# Interface swaps in a minibinder against a Pontibacter DUF4142 protein

The target was a DUF4142 domain-containing protein from Pontibacter.

Target sequence: MKRTILNCLAALVWLCTVTACSSDDSIEQAAEQSVQQFEAAGVQEDMRNDALYAAEAASASLLEVQLGEAATGMAVSPEVKELAQEMVQAHQNMLNDLREVATQSNFVLPTTLGNAHHEMYEQVTEKSGITFDLAYLNQIVALNKQLVDRYEDMAEHGQVMGLKQYASKQLPLLRRHQEILDELQDSIDNI

Starting minibinder sequence: DDDDEMKEMAEKFIDRLEKYLEDGDKSPKELKKELKKFKKMAKKFEKKYKDNKKFKYILKIFKKIIRAFDDDNDDGVYRALLKLVQVMD

The predicted pose of the binder on its target:
Amino acid sequence: MKRTILNCLAALVWLCTVTACSSDDSIEQAAEQSVQQFEAAGVQEDMRNDALYAAEAASASLLEVQLGEAATGMAVSPEVKELAQEMVQAHQNMLNDLREVATQSNFVLPTTLGNAHHEMYEQVTEKSGITFDLAYLNQIVALNKQLVDRYEDMAEHGQVMGLKQYASKQLPLLRRHQEILDELQDSIDNI
Amino acid sequence: DDDDEMKEMAEKFIDRLEKYLEDGDKSPKELKKELKKFKKMAKKFEKKYKDNKKFKYILKIFKKIIRAFDDDNDDGVYRALLKLVQVMD
């Protein structure tokens, strides 16, 4: 009885220790699960960079969808509402395509925002009125620029061909969005 | 302090204009009445802030918002409001 209780406590401590070493960040958790799946499948290459590309891309598009859905209801400017609807549609489609790649290539994707993306969502959605519109615009300009850079890196340096091809196919859309966002931001800045 | 007073003035203008645009009853008379209140406040501060470039710039943006409103340029109104918020950050 005492040895059985001690063995159960040791197993519980071991499980808690392993769980406590795990990140609470959904991006890191998904990337770690992807690495574990690749290792279990006998992949010897370090796949962490590709796992991070996929997890970051999924979380970023989740953020774009959630921000755009919030902006559809919260924005004051009709122009910002229309932009938000475009961003929702585009990033939902990008997410669907990424999920297909993940299924075919054994990536785990996050289903919730990574911690940094959740903070960005909170910072934008805590605002109201036209101040919300400015916060939304500033956030999606910065996020889209980061996505162009990350998708370029993924297309050039990714190890998984399906992921590289996905990134290459999405870049024209991300670049068109960047042009639209830069023009709008410039029109405001030049007032 | 100077920036706090200008920020409070701009925030009051933004708040009143947002409420006006949301109510759907867009009388130019009511907007001009609010502008007279802001002009009186600005004149009160004009001697105190006469060399303040930010204050003059905020007044320039107010005039652009009014002109865009009078011209039925809705995008111009909203973009100039976005600029005003940006300047106040």

All structures and binding effects described here were inferred by computation, and none was observed experimentally.

## 1. L81R and L82D

Compared with the starting design, the first baseline, the mutant carrying L81R and L82D showed a large loss of predicted affinity. In the binder's fourth helix, Leu81 had packed against target Ile130, and Leu82 against target Ile130, Asp133, Leu134 and Ile188. The mutant could not be placed reliably. Charges probably suited this largely nonpolar patch poorly, and the new aspartate may also have been repelled by target Asp133.

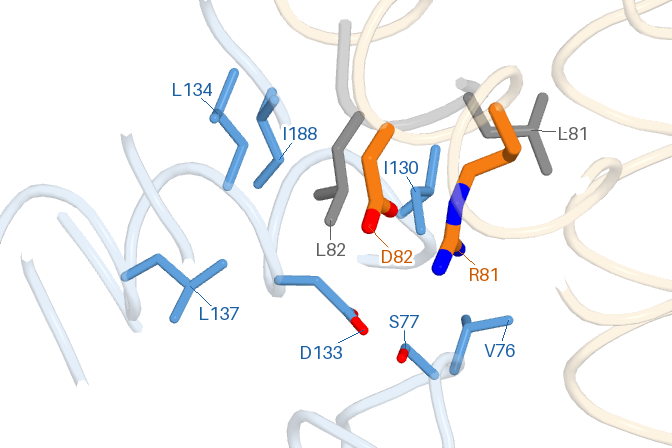
L82D and L81R laid onto the baseline pose near target Ile130, Asp133, Leu134 and Ile188, with old side chains in gray, new ones in orange and target residues in blue. Throughout, dashed lines are the polar contacts of just the one model drawn; the text counts only contacts that most of the models share.

## 2. E18Q and K83I

The computed verdict on E18Q with K83I was sharply reduced binding. Glu18, in the binder's first helix, had rested on target Gly129 and Ile130 and hydrogen-bonded to the latter's backbone. Binder Lys83 had lain along target Ile188 and Ile191 and hydrogen-bonded to the backbone of Asp189. No dependable complex emerged. Isoleucine cannot form that side-chain bond, although the two swaps could not be judged separately.

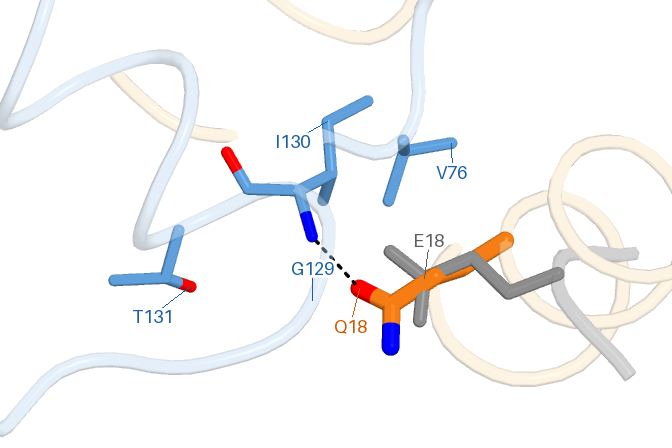
E18Q beside target Gly129, Ile130 and Thr131.

## 3. Y78W and L81F

With Y78W and L81F, the binder was expected to bind less tightly. Trp78 kept the tyrosine's contacts with target Val76, Ser77 and Pro78 and added Ile130, which Phe81 also continued to touch. Binder Glu22 gained packing on target Val76, and binder Val85 on target Ile130. These added contacts did not explain the loss, and the baseline stayed unchanged.

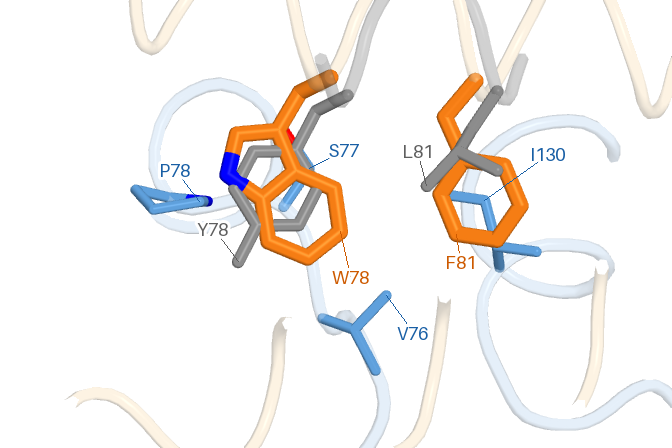
Y78W and L81F with target Val76, Ser77, Pro78 and Ile130.

## 4. K83E and D89S

As a result of K83E and D89S, predicted affinity fell steeply, and the binding mode became uncertain. The binder's terminal Asp89 had made no steady contact, so position 83 was the likelier cause. Glutamate there could not donate the lysine's hydrogen bond, and would have brought negative charge close to target Asp189.

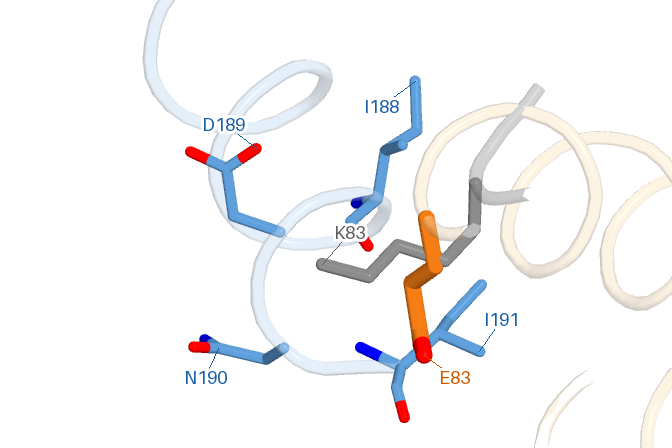
K83E laid onto the baseline pose near target Ile188, Asp189 and Ile191.

## 5. R79I and L81K

Relative to the baseline, the mutant carrying R79I and L81K lost much of its modelled affinity. Binder Arg79 had formed a salt bridge with target Glu79, hydrogen-bonded to Ser187 and packed on Leu184 and Ile188. Isoleucine could supply neither polar interaction, while binder Lys81 put a charge where leucine had met target Ile130. Either change might explain why no convincing pose was found.

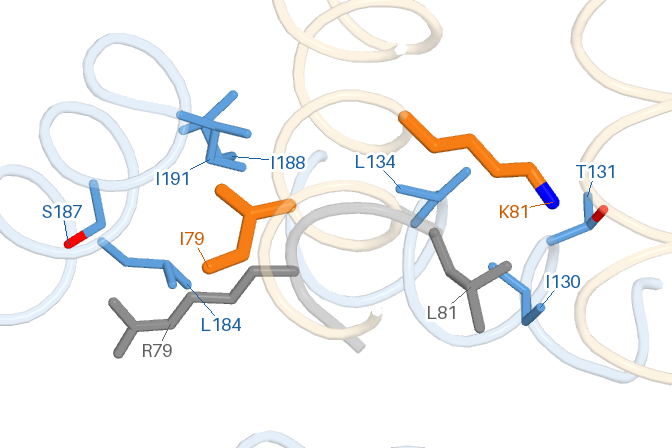
R79I and L81K with target Ile130, Leu184, Ser187 and Ile188.

## 6. R79Q and V85E

The prediction for R79Q with V85E was greatly reduced binding. Glutamine at binder position 79 could still form hydrogen bonds, but lacked the charge to pair with target Glu79. Binder Val85 had packed on target Thr131 and Leu134, where a carboxylate would probably be costly to bury. The mutant had no well-defined position on the target.

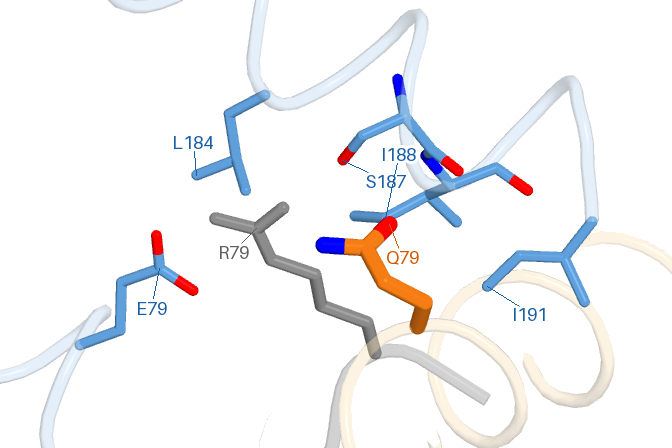
R79Q laid onto the baseline pose near target Glu79, Leu184, Ser187 and Ile188.

## 7. L82V and K83I

With L82V and K83I, the binder was expected to bind far less tightly, and its placement was again unreliable. Valine may have been too short to fill the leucine's space between target Ile130, Leu134 and Ile188. However, mutant 2 had shared both K83I and this outcome, so the lost lysine could have been sufficient.

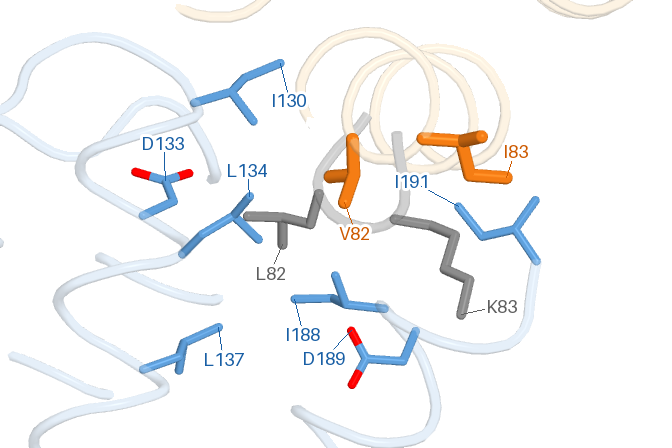
L82V and K83I with target Ile130, Leu134, Ile188, Asp189 and Ile191.

## 8. A80L and L82I

Following A80L and L82I, predicted affinity increased, and this mutant became the baseline. Binder Ala80 had only grazed target Ile191, whereas the longer leucine packed against it. Binder Ile82 kept the contacts with target Ile130, Asp133, Leu134 and Ile188. A like-charge approach between binder Asp75 and target Glu79 also disappeared. Fuller nonpolar packing and less repulsion plausibly helped, though neither swap was tested alone.

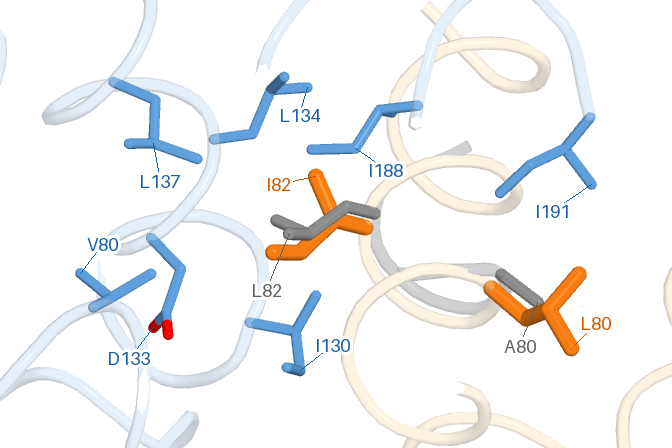
L82I and A80L with target Ile130, Asp133, Leu134, Ile188 and Ile191.

## 9. R79K and K83E

Against the new baseline, the mutant carrying R79K and K83E showed a large drop in computed affinity and gave no trustworthy complex. Lysine kept the charge at binder position 79, but might not have bridged target Glu79 and Ser187 as arginine's broad tip had. Because K83E had also accompanied a large loss in mutant 4, the lysine's own effect remained unresolved.

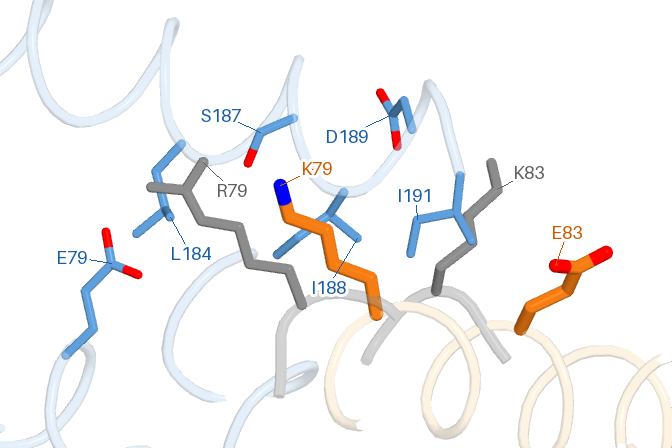
R79K and K83E with target Glu79, Ser187, Ile188 and Asp189.

## 10. S27T and D89Q

The computed verdict on S27T with D89Q was essentially unchanged binding. Binder position 27, in a loop, made no steady target contact with either side chain. At the binder's terminus, Asp89 had brushed target Leu134, and glutamine made only glancing contact with Thr131 and Leu134. Both positions appeared peripheral, and the swaps were not kept.

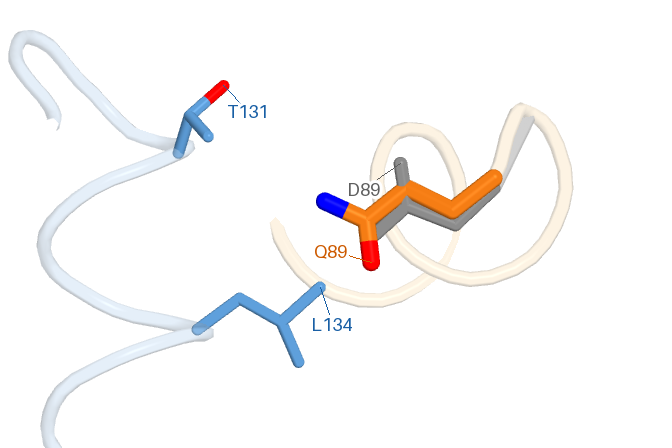
D89Q near target Thr131 and Leu134.

## 11. E18F and D89E

With E18F and D89E, the binder was predicted to bind less tightly. Phe18 packed on target Val76, giving up the glutamate's contacts with Gly129 and Ile130, including the backbone hydrogen bond. Binder Glu89 remained marginal, and binder Asp75 again approached target Glu79. The lost anchor on the target loop and the renewed repulsion probably outweighed the aromatic contact.

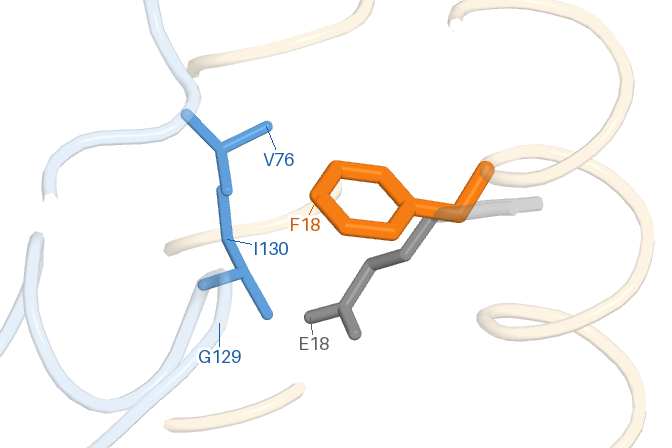
E18F with target Val76, Gly129 and Ile130.

## 12. Y78T and K83I

As a result of Y78T and K83I, modelled affinity decreased sharply, leaving the pose in doubt. Threonine offered less surface than binder Tyr78 had presented to target Val76, Ser77 and Pro78. Its effect could not be separated from that of K83I, which again removed the donor to the target's Asp189 backbone.

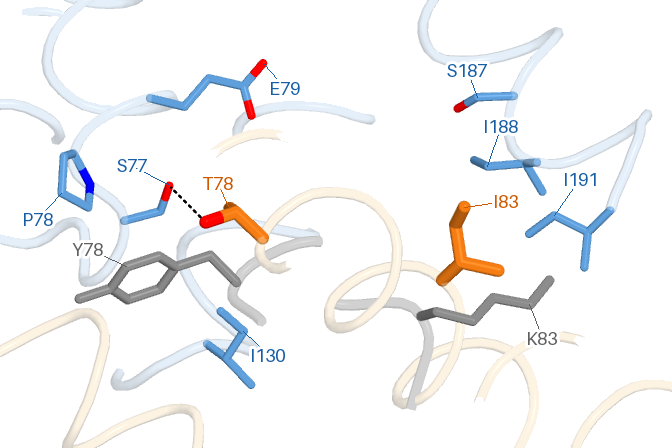
Y78T and K83I with target Ser77, Pro78, Ile188 and Ile191.

## 13. E18S and K83M

In comparison to the baseline, the mutant carrying E18S and K83M showed a severe loss of predicted affinity, with no credible pose. Serine at binder position 18 was probably too short to reach the target's Ile130 backbone. Methionine resembled the nonpolar stem of binder Lys83 but lacked its charged donor, hinting that packing on target Ile188 and Ile191 was not enough.

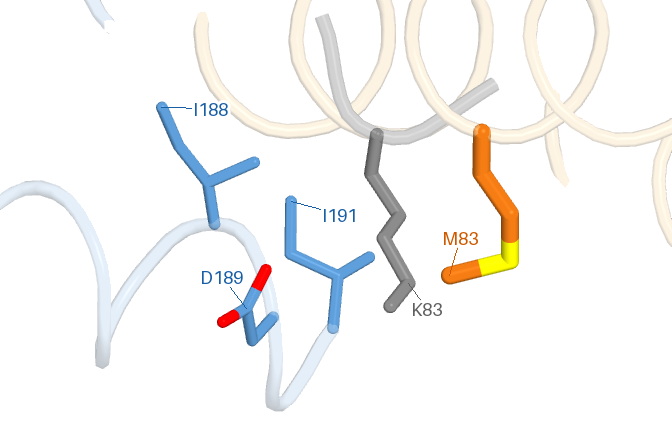
K83M beside target Ile188, Asp189 and Ile191.

## 14. Y57F and Y78F

The prediction for Y57F with Y78F was about the same binding. Tyr57, in the binder's third helix, had only skimmed target Asp189 and Ile191 in this baseline, while phenylalanine packed on Ile191. Binder Phe78 retained the contacts with target Val76, Ser77 and Pro78. Neither hydroxyl seemed essential, and the baseline was retained.

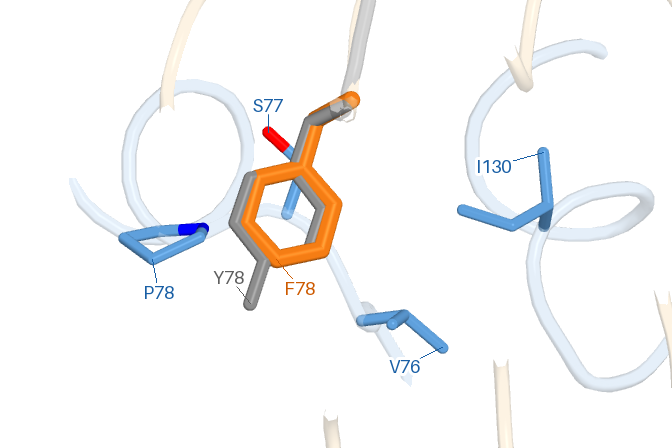
Y78F with target Val76, Ser77 and Pro78.

## 15. E22V and I82R

With E22V and I82R, the binder was expected to bind more weakly. Val22 packed on target Val76, which the glutamate had scarcely reached. Arg82 formed a salt bridge with target Glu79 and a hydrogen bond to Ser77, and packed on Ile130, Asp133 and Leu137, but left Leu134 and Ile188. Binder Tyr78 gained packing on target Ile130 and a hydrogen bond to the Val76 backbone.

Meanwhile, binder Arg79 lost its hydrogen bond to target Ser187, and binder Lys83 and Gln86 lost theirs to target Asp189. The new interactions apparently did not compensate for a looser hold on the target's C-terminal helix.

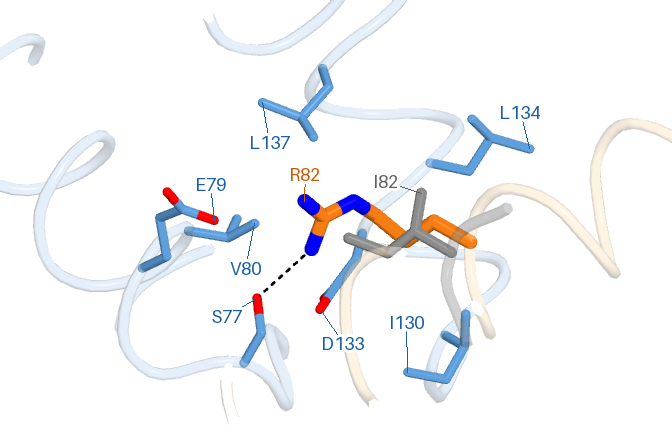
I82R with target Ser77, Glu79, Ile130, Asp133 and Leu137.

## 16. Y78P and K83R

Following Y78P and K83R, predicted affinity rose, and the mutant became the baseline. Binder Arg83 preserved the packing on target Ile188 and Ile191 and the hydrogen bond to the Asp189 backbone, and also packed against Asp189. Binder Pro78 touched only target Ser77, while binder Leu21 gained contact with target Val76 and binder Val85 lost contact with target Leu134.

Arginine's larger cationic group may have suited the target's acidic helix end, and proline is often tolerated near the start of a helix, as here. The gain could not be assigned to either swap.

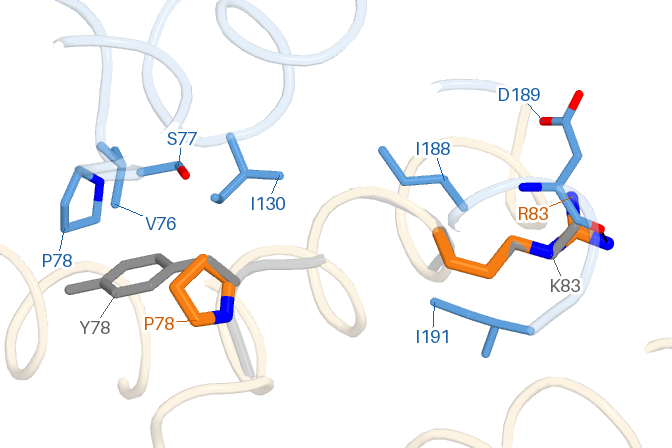
K83R and Y78P with target Ser77, Ile188, Asp189 and Ile191.

## 17. R79S and Q86R

Relative to this baseline, the mutant carrying R79S and Q86R showed a large loss of computed affinity and could not be positioned with confidence. Serine had neither the charge nor the reach of binder Arg79 for target Glu79, Leu184 and Ile188. Binder Gln86 had packed on target Leu134 and hydrogen-bonded to Asp189. Arginine there might have paired with that acid, but evidently did not rescue the complex.

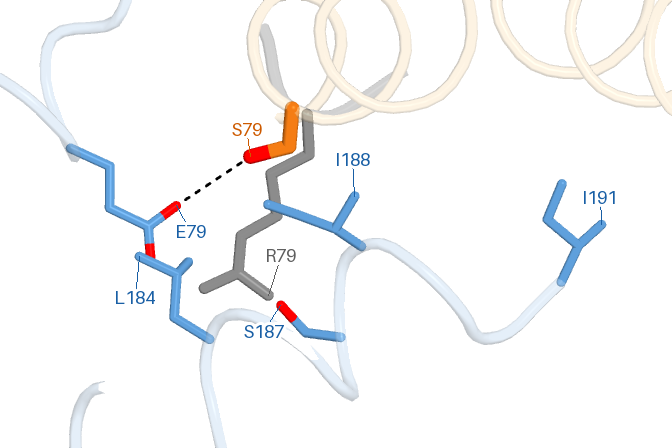
R79S with target Glu79, Leu184, Ser187 and Ile188.

## 18. D1S and I65T

The computed verdict on D1S with I65T was practically unchanged binding. Neither the binder's N-terminal residue nor position 65 in its third helix contacted the target steadily, before or after. Binder Val85 regained packing on target Leu134 without evident benefit, and the swaps were not carried forward.

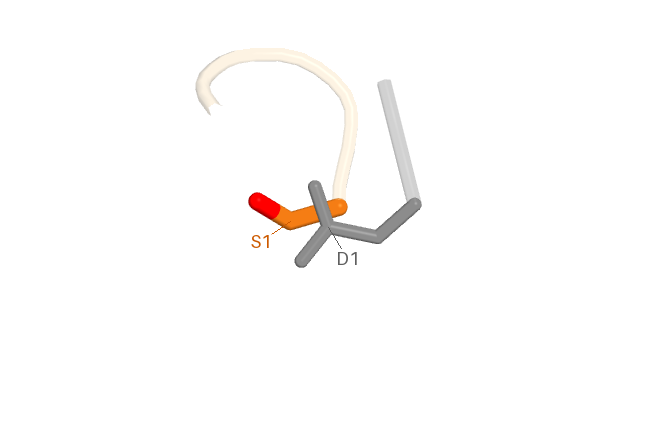
D1S, with no target residue close enough to be drawn.

## The best design and what the target favored

Mutant 16 was the best design, combining Y78P, A80L, L82I and K83R. It was predicted to bind far better than the starting design, with a confidently modelled interface.

Final minibinder sequence: DDDDEMKEMAEKFIDRLEKYLEDGDKSPKELKKELKKFKKMAKKFEKKYKDNKKFKYILKIFKKIIRAFDDDNDDGVPRLLIRLVQVMD

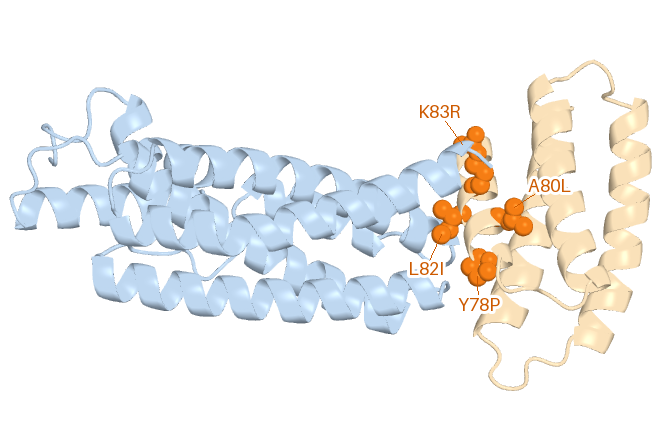
The final complex, with the target in pale blue, the binder in pale orange and side chains that differ from the start as orange spheres.

Although all swaps were assessed in pairs, the predictions favored a binder whose fourth helix presented moderately sized aliphatic side chains: Leu80 for target Ile191, Leu81 for Ile130, Ile82 for Ile130, Leu134 and Ile188, and Val85 for Ile130 and Thr131. Every mutant with a charge at binder position 81, 82 or 85 fared worse.

Beside this nonpolar patch, the predictions favored long, positively charged hydrogen-bond donors. Binder Arg79 linked target Glu79 and Ser187, and arginine or lysine at binder position 83 bonded to the target's Asp189 backbone. Every replacement of Arg79, and every uncharged or acidic residue at 83, accompanied a large predicted loss. Binder Gln86 added a hydrogen bond to target Asp189, and binder Glu18 one to the target's Ile130 backbone. Binder position 78 did not need an aromatic ring, and positions 1, 27, 65 and 89 appeared tolerant.

Overall, the predictions favored filling nonpolar gaps while preserving these polar anchors, and disfavored trading them for extra contacts elsewhere or bringing acidic side chains near target Glu79 and Asp189.